The target is a DUF4136 domain-containing protein from a Verrucomicrobiales bacterium.

Target sequence: MKTLLCALLLTATLGCQSGSARVEQLFGGPQTMAALRAPDSTLAWRTSAKFAVKEGTETKGKLADYVILNGPVPVKESISTAIAGLLKKDIYEWNMAKGCEPIPGVAIEYTKGGDKLLIFFCFECDILLTYLNSKRVGGEDFDRIHRALAIEVKKIFTNDPAIQKL

Starting nanobody, numbered sequentially along the chain: EVQLVESGGGVVQPGGSLRLSCAASGSTFRSAAMAWYRQAPGKQRELVALINYNGRILSADSVKGRFTISRVNAKDTVYLQMNSLRPEDTALYYCYMFILRGGGFSYYWGQGTLVTVSS

Backbone model:
Amino acid sequence: MKTLLCALLLTATLGCQSGSARVEQLFGGPQTMAALRAPDSTLAWRTSAKFAVKEGTETKGKLADYVILNGPVPVKESISTAIAGLLKKDIYEWNMAKGCEPIPGVAIEYTKGGDKLLIFFCFECDILLTYLNSKRVGGEDFDRIHRALAIEVKKIFTNDPAIQKL
Amino acid sequence: EVQLVESGGGVVQPGGSLRLSCAASGSTFRSAAMAWYRQAPGKQRELVALINYNGRILSADSVKGRFTISRVNAKDTVYLQMNSLRPEDTALYYCYMFILRGGGFSYYWGQGTLVTVSS
């Protein structure tokens, strides 16, 4: 780190995080990444934002900051692994700002030990929000994996017309 | 730090009109979602209207056809045009900003501007 190249690398890293470090932070840190990589269980819900629920629609309680429309549904290991595989790669546009108030239609919870990594997906805006043990810890776009993620989510909610239209 | 400053509240008769303004400080306005919320005495805060960064709008059913949200990015300002005002529109109206960036998210509230609709 005392060569000109090391000095340039030090200068570059002082203002930026590596892509893998940013992904880790998005999901709440290294311990929470273990829940994504090797969960004990995975559950999914149909959700919405309270302000977007049509008048007269019965909700089934809350999941963190959002309302439950249906679920939970156990997620098969193959589907859970495919989704996690998409999410843990550096597919995010970290420098782009996206101002879209979330109306997440889907939530997926990865559980490992005492930790619950809950991820809300808003396909209208291609944004996700991450919660660790019900506390919001991150959020980013998923534009680059929209189609791949929709394919897997359709396998979870096979009888849901709104999900099947993704 | 982002600051949101509302103006344009006041007292108006039923059937009247008001235009609320919210000036945002900071360079993030163009990329943000902007909204108006309101809170009447004894009630929970509720969304009135929302405009996303791409111009898409969502309005509460109770104000559709009467209230119009708009934004002027060159002025870092969001507006709420309120027409055909009713006594039940009486509330403290709050400006709201939401933005997702850099693996995180931020939301901001203004201090509110009071709208009173009474004869």

All structures and binding outcomes described here are computed rather than measured.

## Variant 1

L100N/G102K, both in CDR3, makes the modelled interaction weaker than in the starting design. Asn100 keeps the backbone hydrogen bond to target Lys98 but loses leucine's packing on Ile127, Gly139 and Glu140, probably because an amide suits that surface poorly. Lys102 gives up glycine's hydrogen bonds to target Trp94 and Glu140.

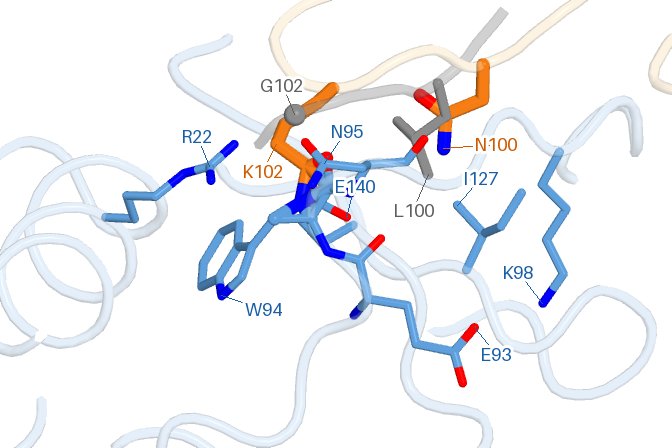
L100N/G102K, with old side chains gray, new ones orange and target residues blue, including Trp94, Lys98, Ile127 and Glu140. In every panel, a dashed line is a polar contact in that particular model; a bond that most other predictions lack is treated as absent in the text.

## Variant 2

With Y53R/L100A, the modelled interaction again gets weaker. Ala100 holds the backbone bond but appears too short to reach target Ile127, Gly139 and Glu140. In CDR2, Arg53 stays on target Gly99 but loses tyrosine's contact with Lys98, an unpromising neighbor for another positive charge.

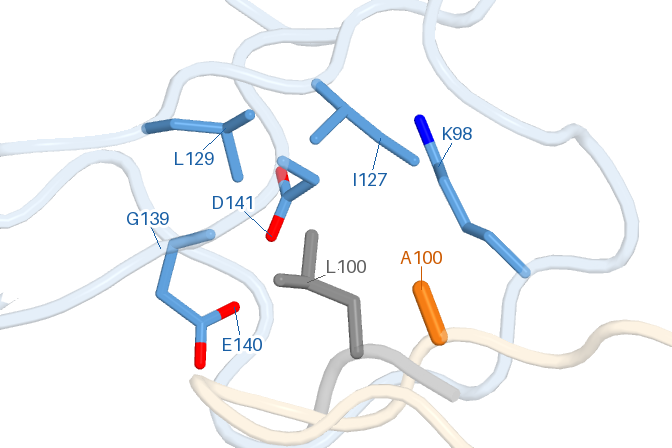
L100A beside target Lys98, Ile127, Gly139 and Glu140.

## Variant 3

F98M/G103M strengthens the modelled interaction and becomes the running best. Where glycine offered only backbone, Met103 lays a flexible side chain against target Gln25, Leu26, Trp94 and Glu140 while keeping the backbone bond to Gly139. Met98 retains target Cys100 and Glu101 but releases Pro102, which binder Phe105 picks up. The new packing plausibly outweighs the hydrogen bonds CDR3 loses, though neither mutation is tested alone.

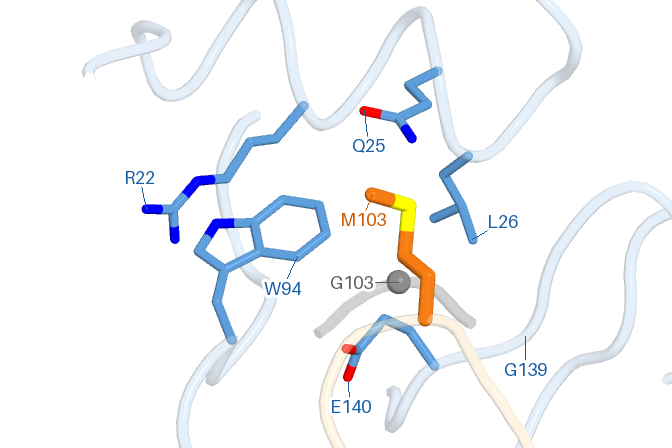
G103M among target Gln25, Leu26, Trp94 and Glu140.

## Variant 4

S31T/Y53F gives a weaker modelled interaction than the running best. In CDR1, Thr31 keeps its backbone bond to target Gly99 but comes off Ala97, and binder Ala33 loses target Cys100. Phe53 reproduces tyrosine's contacts, so threonine's extra methyl may be disturbing a close fit.

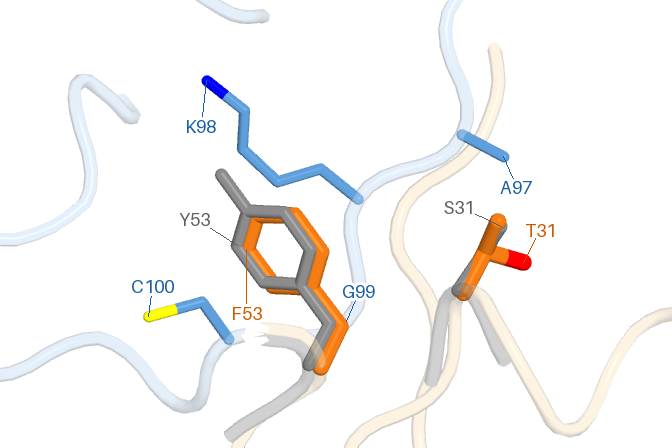
S31T/Y53F along target Ala97 to Cys100.

## Variant 5

After G102T/M103I, the modelled interaction is much weaker. Thr102 gains a hydrogen bond to the backbone of target Trp94, but Ile103 makes no lasting contact, forfeiting methionine's packing and backbone bond. Hydrophobicity alone seems insufficient here; the site may need a long, unbranched side chain.

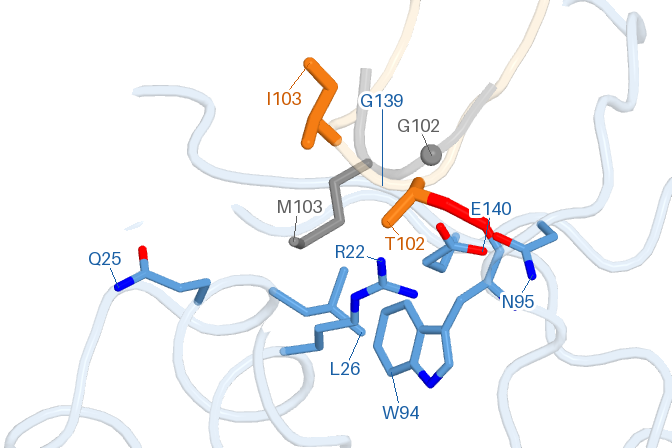
G102T/M103I near target Leu26, Trp94, Gly139 and Glu140.

## Variant 6

R56S/G102P weakens the modelled interaction sharply. Ser56 in CDR2 loses arginine's packing and salt bridge with target Glu124, a likely cost. Pro102 only grazes target Trp94 and Glu140, as glycine did, but its ring may constrain the loop, and binder Leu100 slips off target Gly139.

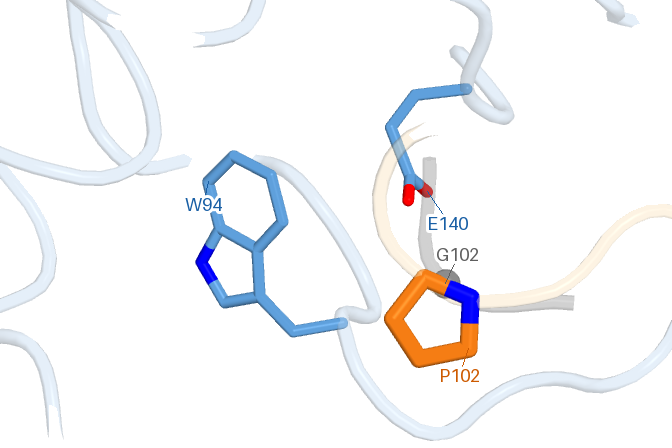
G102P beside target Trp94 and Glu140.

## Variant 7

With G102S/F105Y, the modelled interaction gets much weaker. Tyr105 meets target Pro102, Leu129 and Arg136 just as phenylalanine did, and Ser102 remains peripheral. Binder Met103 loses target Trp94 and binder Ala33 loses target Cys100, but these changes hardly explain so large a drop.

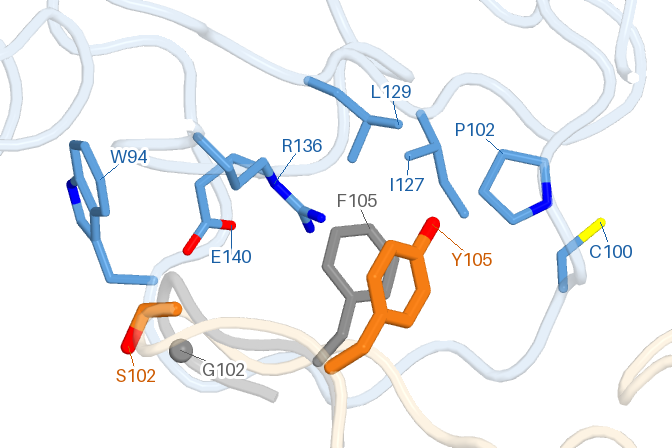
G102S/F105Y with target Trp94, Pro102, Leu129 and Arg136.

## Variant 8

L100Y/R101L also leaves the modelled interaction much weaker. Tyr100 rests on target Lys98 and Ile127 but abandons Gly139 and Glu140, while Leu101, like arginine, scarcely reaches the target. Binder Arg56, Tyr96 and Met103 each lose some packing, suggesting that the bulky ring shifts the fit.

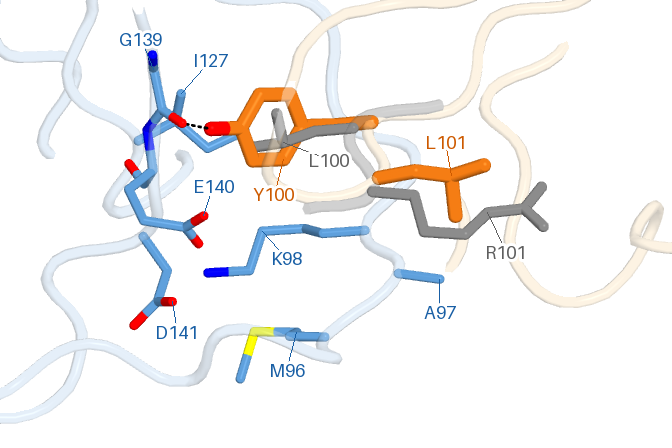
L100Y/R101L near target Ala97, Lys98 and Ile127.

## Variant 9

L58I/Y96N greatly weakens the modelled interaction. Ile58 keeps target Phe51 and adds Ile103, but Asn96, at the base of CDR3, loses tyrosine's hydrogen bond and packing with target Glu101, presumably for lack of reach. Binder Leu100 also loses target Gly139 and Glu140.

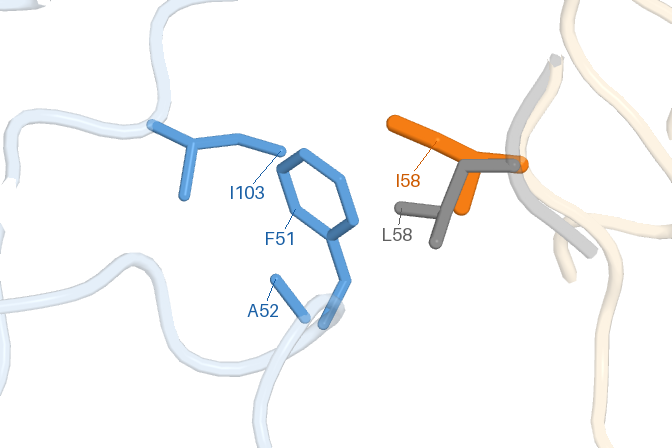
L58I beside target Phe51, Ala52 and Ile103.

## Variant 10

With Y53F/L100M, the modelled interaction gets weaker. Both positions keep their contacts, with Phe53 adding target Cys125 and Met100 adding target Leu129. However, binder Met103 trades target Gln25 and Leu26 for Val137 and Gly138, so the local gains may come at the expense of better packing elsewhere.

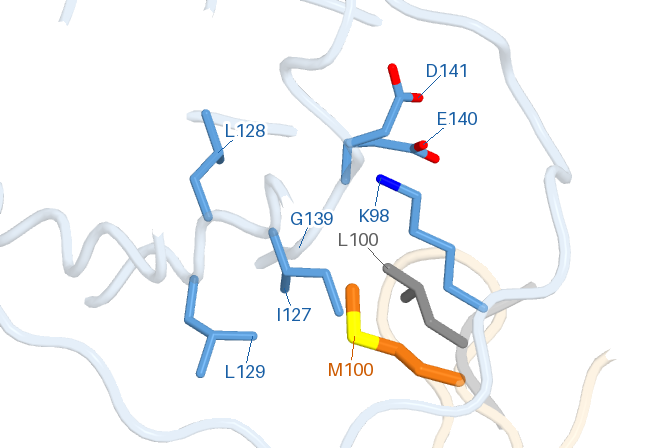
L100M among target Ile127, Leu129, Gly139 and Glu140.

## Variant 11

I99L/R101F yields a weaker modelled interaction. Leu99 sits on target Ala97 as isoleucine did, and Phe101 packs along target Asn95 to Ala97, a stretch arginine only brushed. The one evident loss is binder Tyr96's packing on target Glu101, so the contacts explain little.

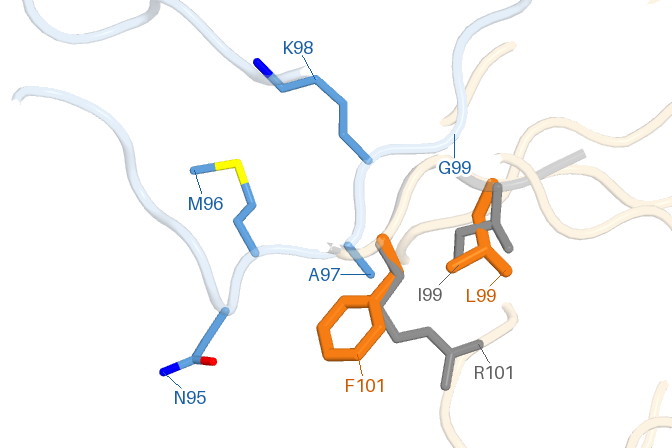
I99L/R101F along target Asn95 to Gly99.

## Variant 12

S31T/N52Y makes the modelled interaction much weaker, and the nanobody can no longer be placed reliably. In the running best, Asn52 lies against target Cys100 and hydrogen-bonds to the backbone of Glu101. Tyrosine may be too large there, since Thr31 still allowed a defined complex in variant 4.

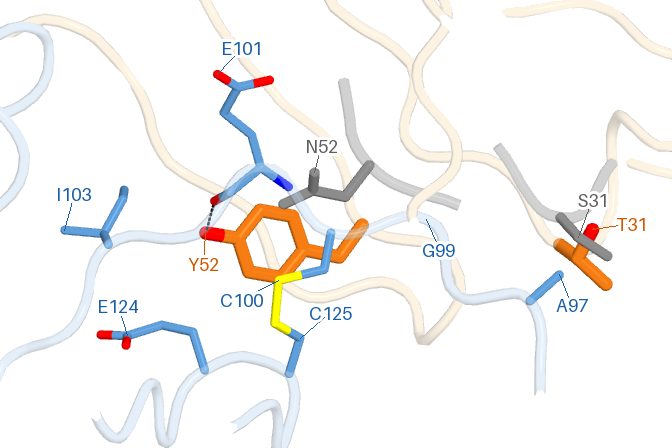
S31T/N52Y with target Ala97, Gly99, Cys100 and Glu101.

## Variant 13

With L58Y/R101Q, the modelled interaction gets stronger, and both mutations join the running best. Tyr58 keeps target Phe51, adds Ile103 and hydrogen-bonds to Glu124, which leucine's side chain cannot do. Binder Leu50 now also meets target Phe51, and Gln101 settles onto target Ala97 more closely than arginine did. Either mutation could account for the gain.

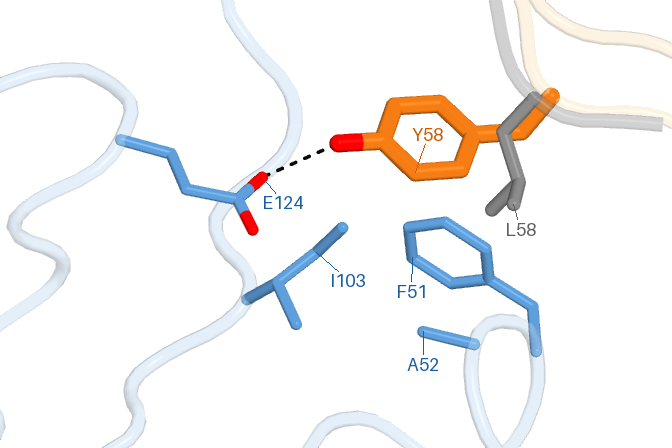
L58Y beside target Phe51, Ile103 and Glu124.

## Variant 14

Y53F/G102P weakens the modelled interaction. Phe53 again matches tyrosine's contacts, and Pro102 finds target Asn95. Around it, binder Leu100, Gln101 and Met103 lose target Gly139, Ala97 and Leu26 respectively, consistent with proline reshaping CDR3.

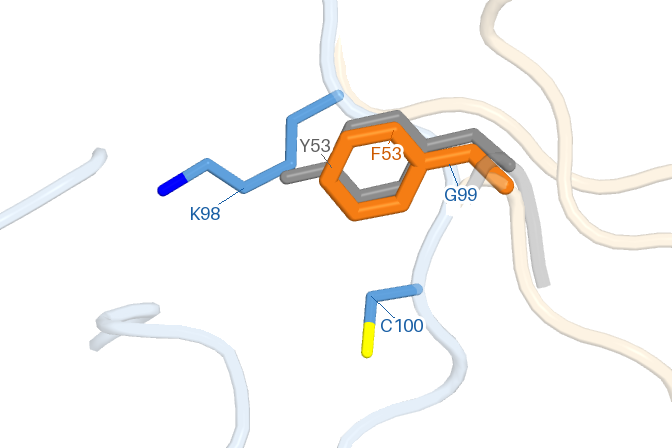
Y53F against target Lys98, Gly99 and Cys100.

## Variant 15

Y53D/G104R makes the modelled interaction stronger and is carried into the running best. Asp53 gives up packing on target Lys98 and Cys100 but adds a hydrogen bond to the Gly99 backbone, and its charge may suit nearby Lys98. Arg104 only skims target Gly139, as glycine did, while binder Phe105 gains target Ile127. The new bond is a plausible cause, but Arg104 could help indirectly.

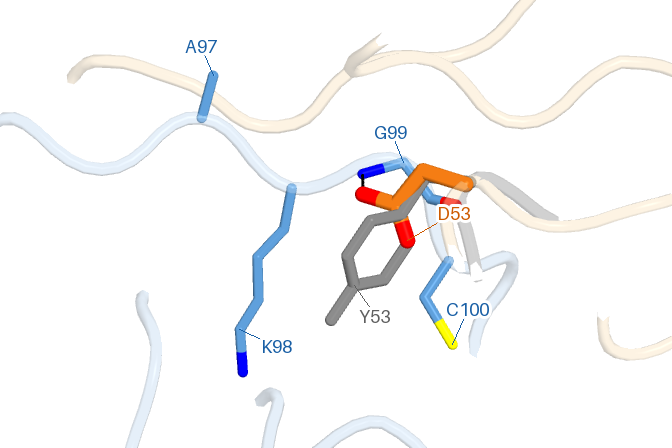
Y53D along target Ala97 to Cys100.

## Variant 16

After S31D/F105W, the modelled interaction is weaker. Asp31 adds target Ala97, and Trp105 keeps phenylalanine's contacts while extending to target Gly139. Binder Met103 loses its backbone bond to that same glycine, so the larger ring may intrude, despite new hydrogen bonds from binder Gln101 and Gly102.

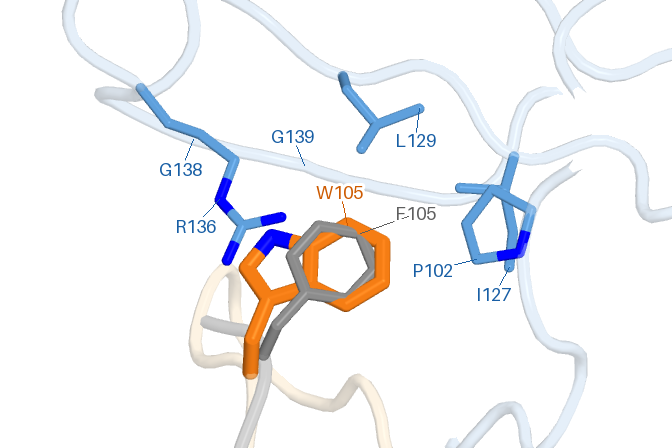
F105W among target Pro102, Ile127, Leu129, Arg136 and Gly139.

## Variant 17

M98F/L100I gives a weaker modelled interaction. Phe98 recovers target Pro102, but Ile100 exchanges packing on target Gly139 and Glu140 for Lys98, perhaps because it branches closer to the backbone than leucine. The salt bridge from binder Arg56 to target Glu124 also disappears.

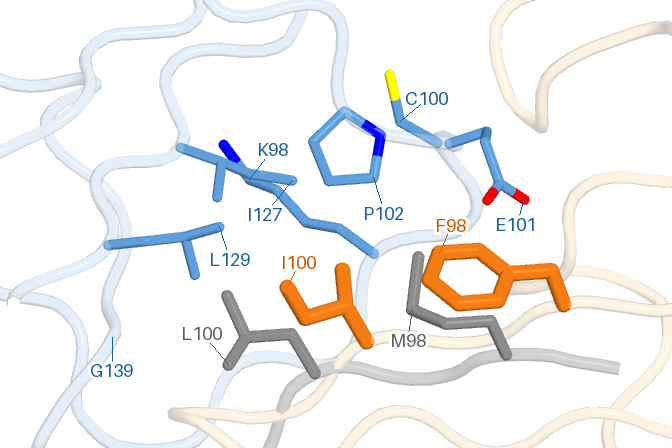
M98F/L100I near target Lys98, Glu101, Pro102 and Ile127.

## Variant 18

With M98D/M103Y, the modelled interaction gets much weaker, and no dependable arrangement of the complex emerges. Asp98 would put a negative charge where methionine lay against target Cys100 and Glu101, and rigid Tyr103 may not fit the methionine site by target Leu26 and Trp94. Both explanations are conjecture.

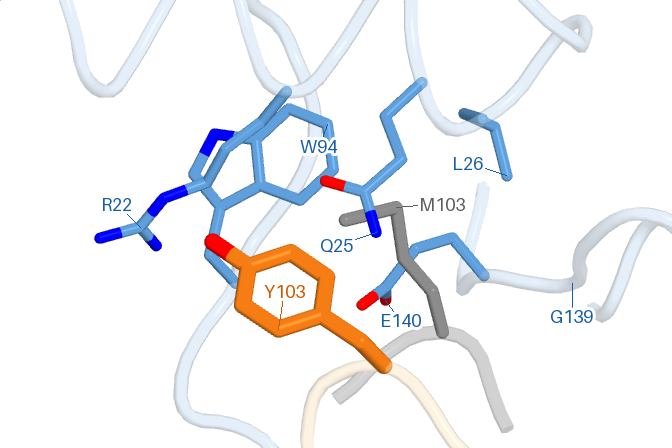
M103Y laid onto the earlier design's pose, with target Arg22, Gln25, Leu26 and Trp94.

## What the target wants

The best design overall is variant 15, which carries Y53D/L58Y/F98M/R101Q/G103M/G104R. Its modelled interaction is much stronger than the starting nanobody's, and its interface is predicted with confidence.

Final sequence: EVQLVESGGGVVQPGGSLRLSCAASGSTFRSAAMAWYRQAPGKQRELVALINDNGRIYSADSVKGRFTISRVNAKDTVYLQMNSLRPEDTALYYCYMMILQGMRFSYYWGQGTLVTVSS

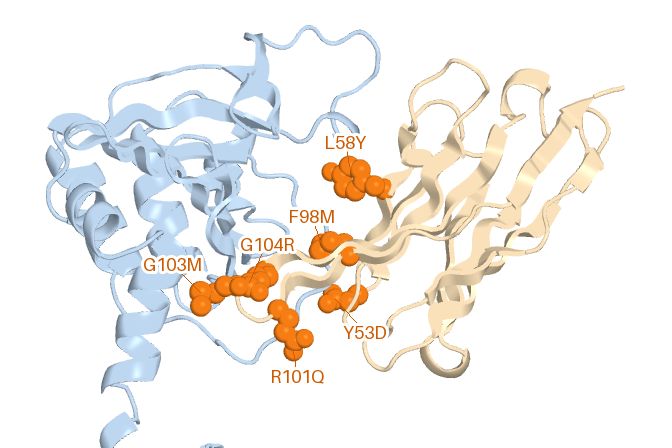
The final complex, with the target pale blue, the binder pale orange and side chains that differ from the start as orange spheres.

The predictions favor a binder that grips the target's loop from Ala97 to Pro102. Binder Ser31, Asn52 and Asp53 are compact polar residues that bond to its backbone, Tyr96 reaches its Glu101, and Met98 supplies uncharged packing. Alongside, binder Arg56 pairs with target Glu124, and aromatic Tyr58 covers target Phe51 and Ile103.

In CDR3, they favor hydrophobic side chains of particular shapes: Leu100 against target Ile127, Gly139 and Glu140, flexible Met103 by target Leu26 and Trp94, and Phe105 over target Pro102 and Leu129. Binder positions 101 and 104 accept long polar side chains.

They disfavor replacing binder Leu100 or Gly102, shortening Arg56 or Tyr96, enlarging Asn52 or Phe105, and putting an acid at 98 or a branched or aromatic residue at 103. Because the mutations come in pairs, each preference is an inference. Added contacts often accompany a weaker modelled interaction when established ones are lost, so a mutation is best judged across the whole interface.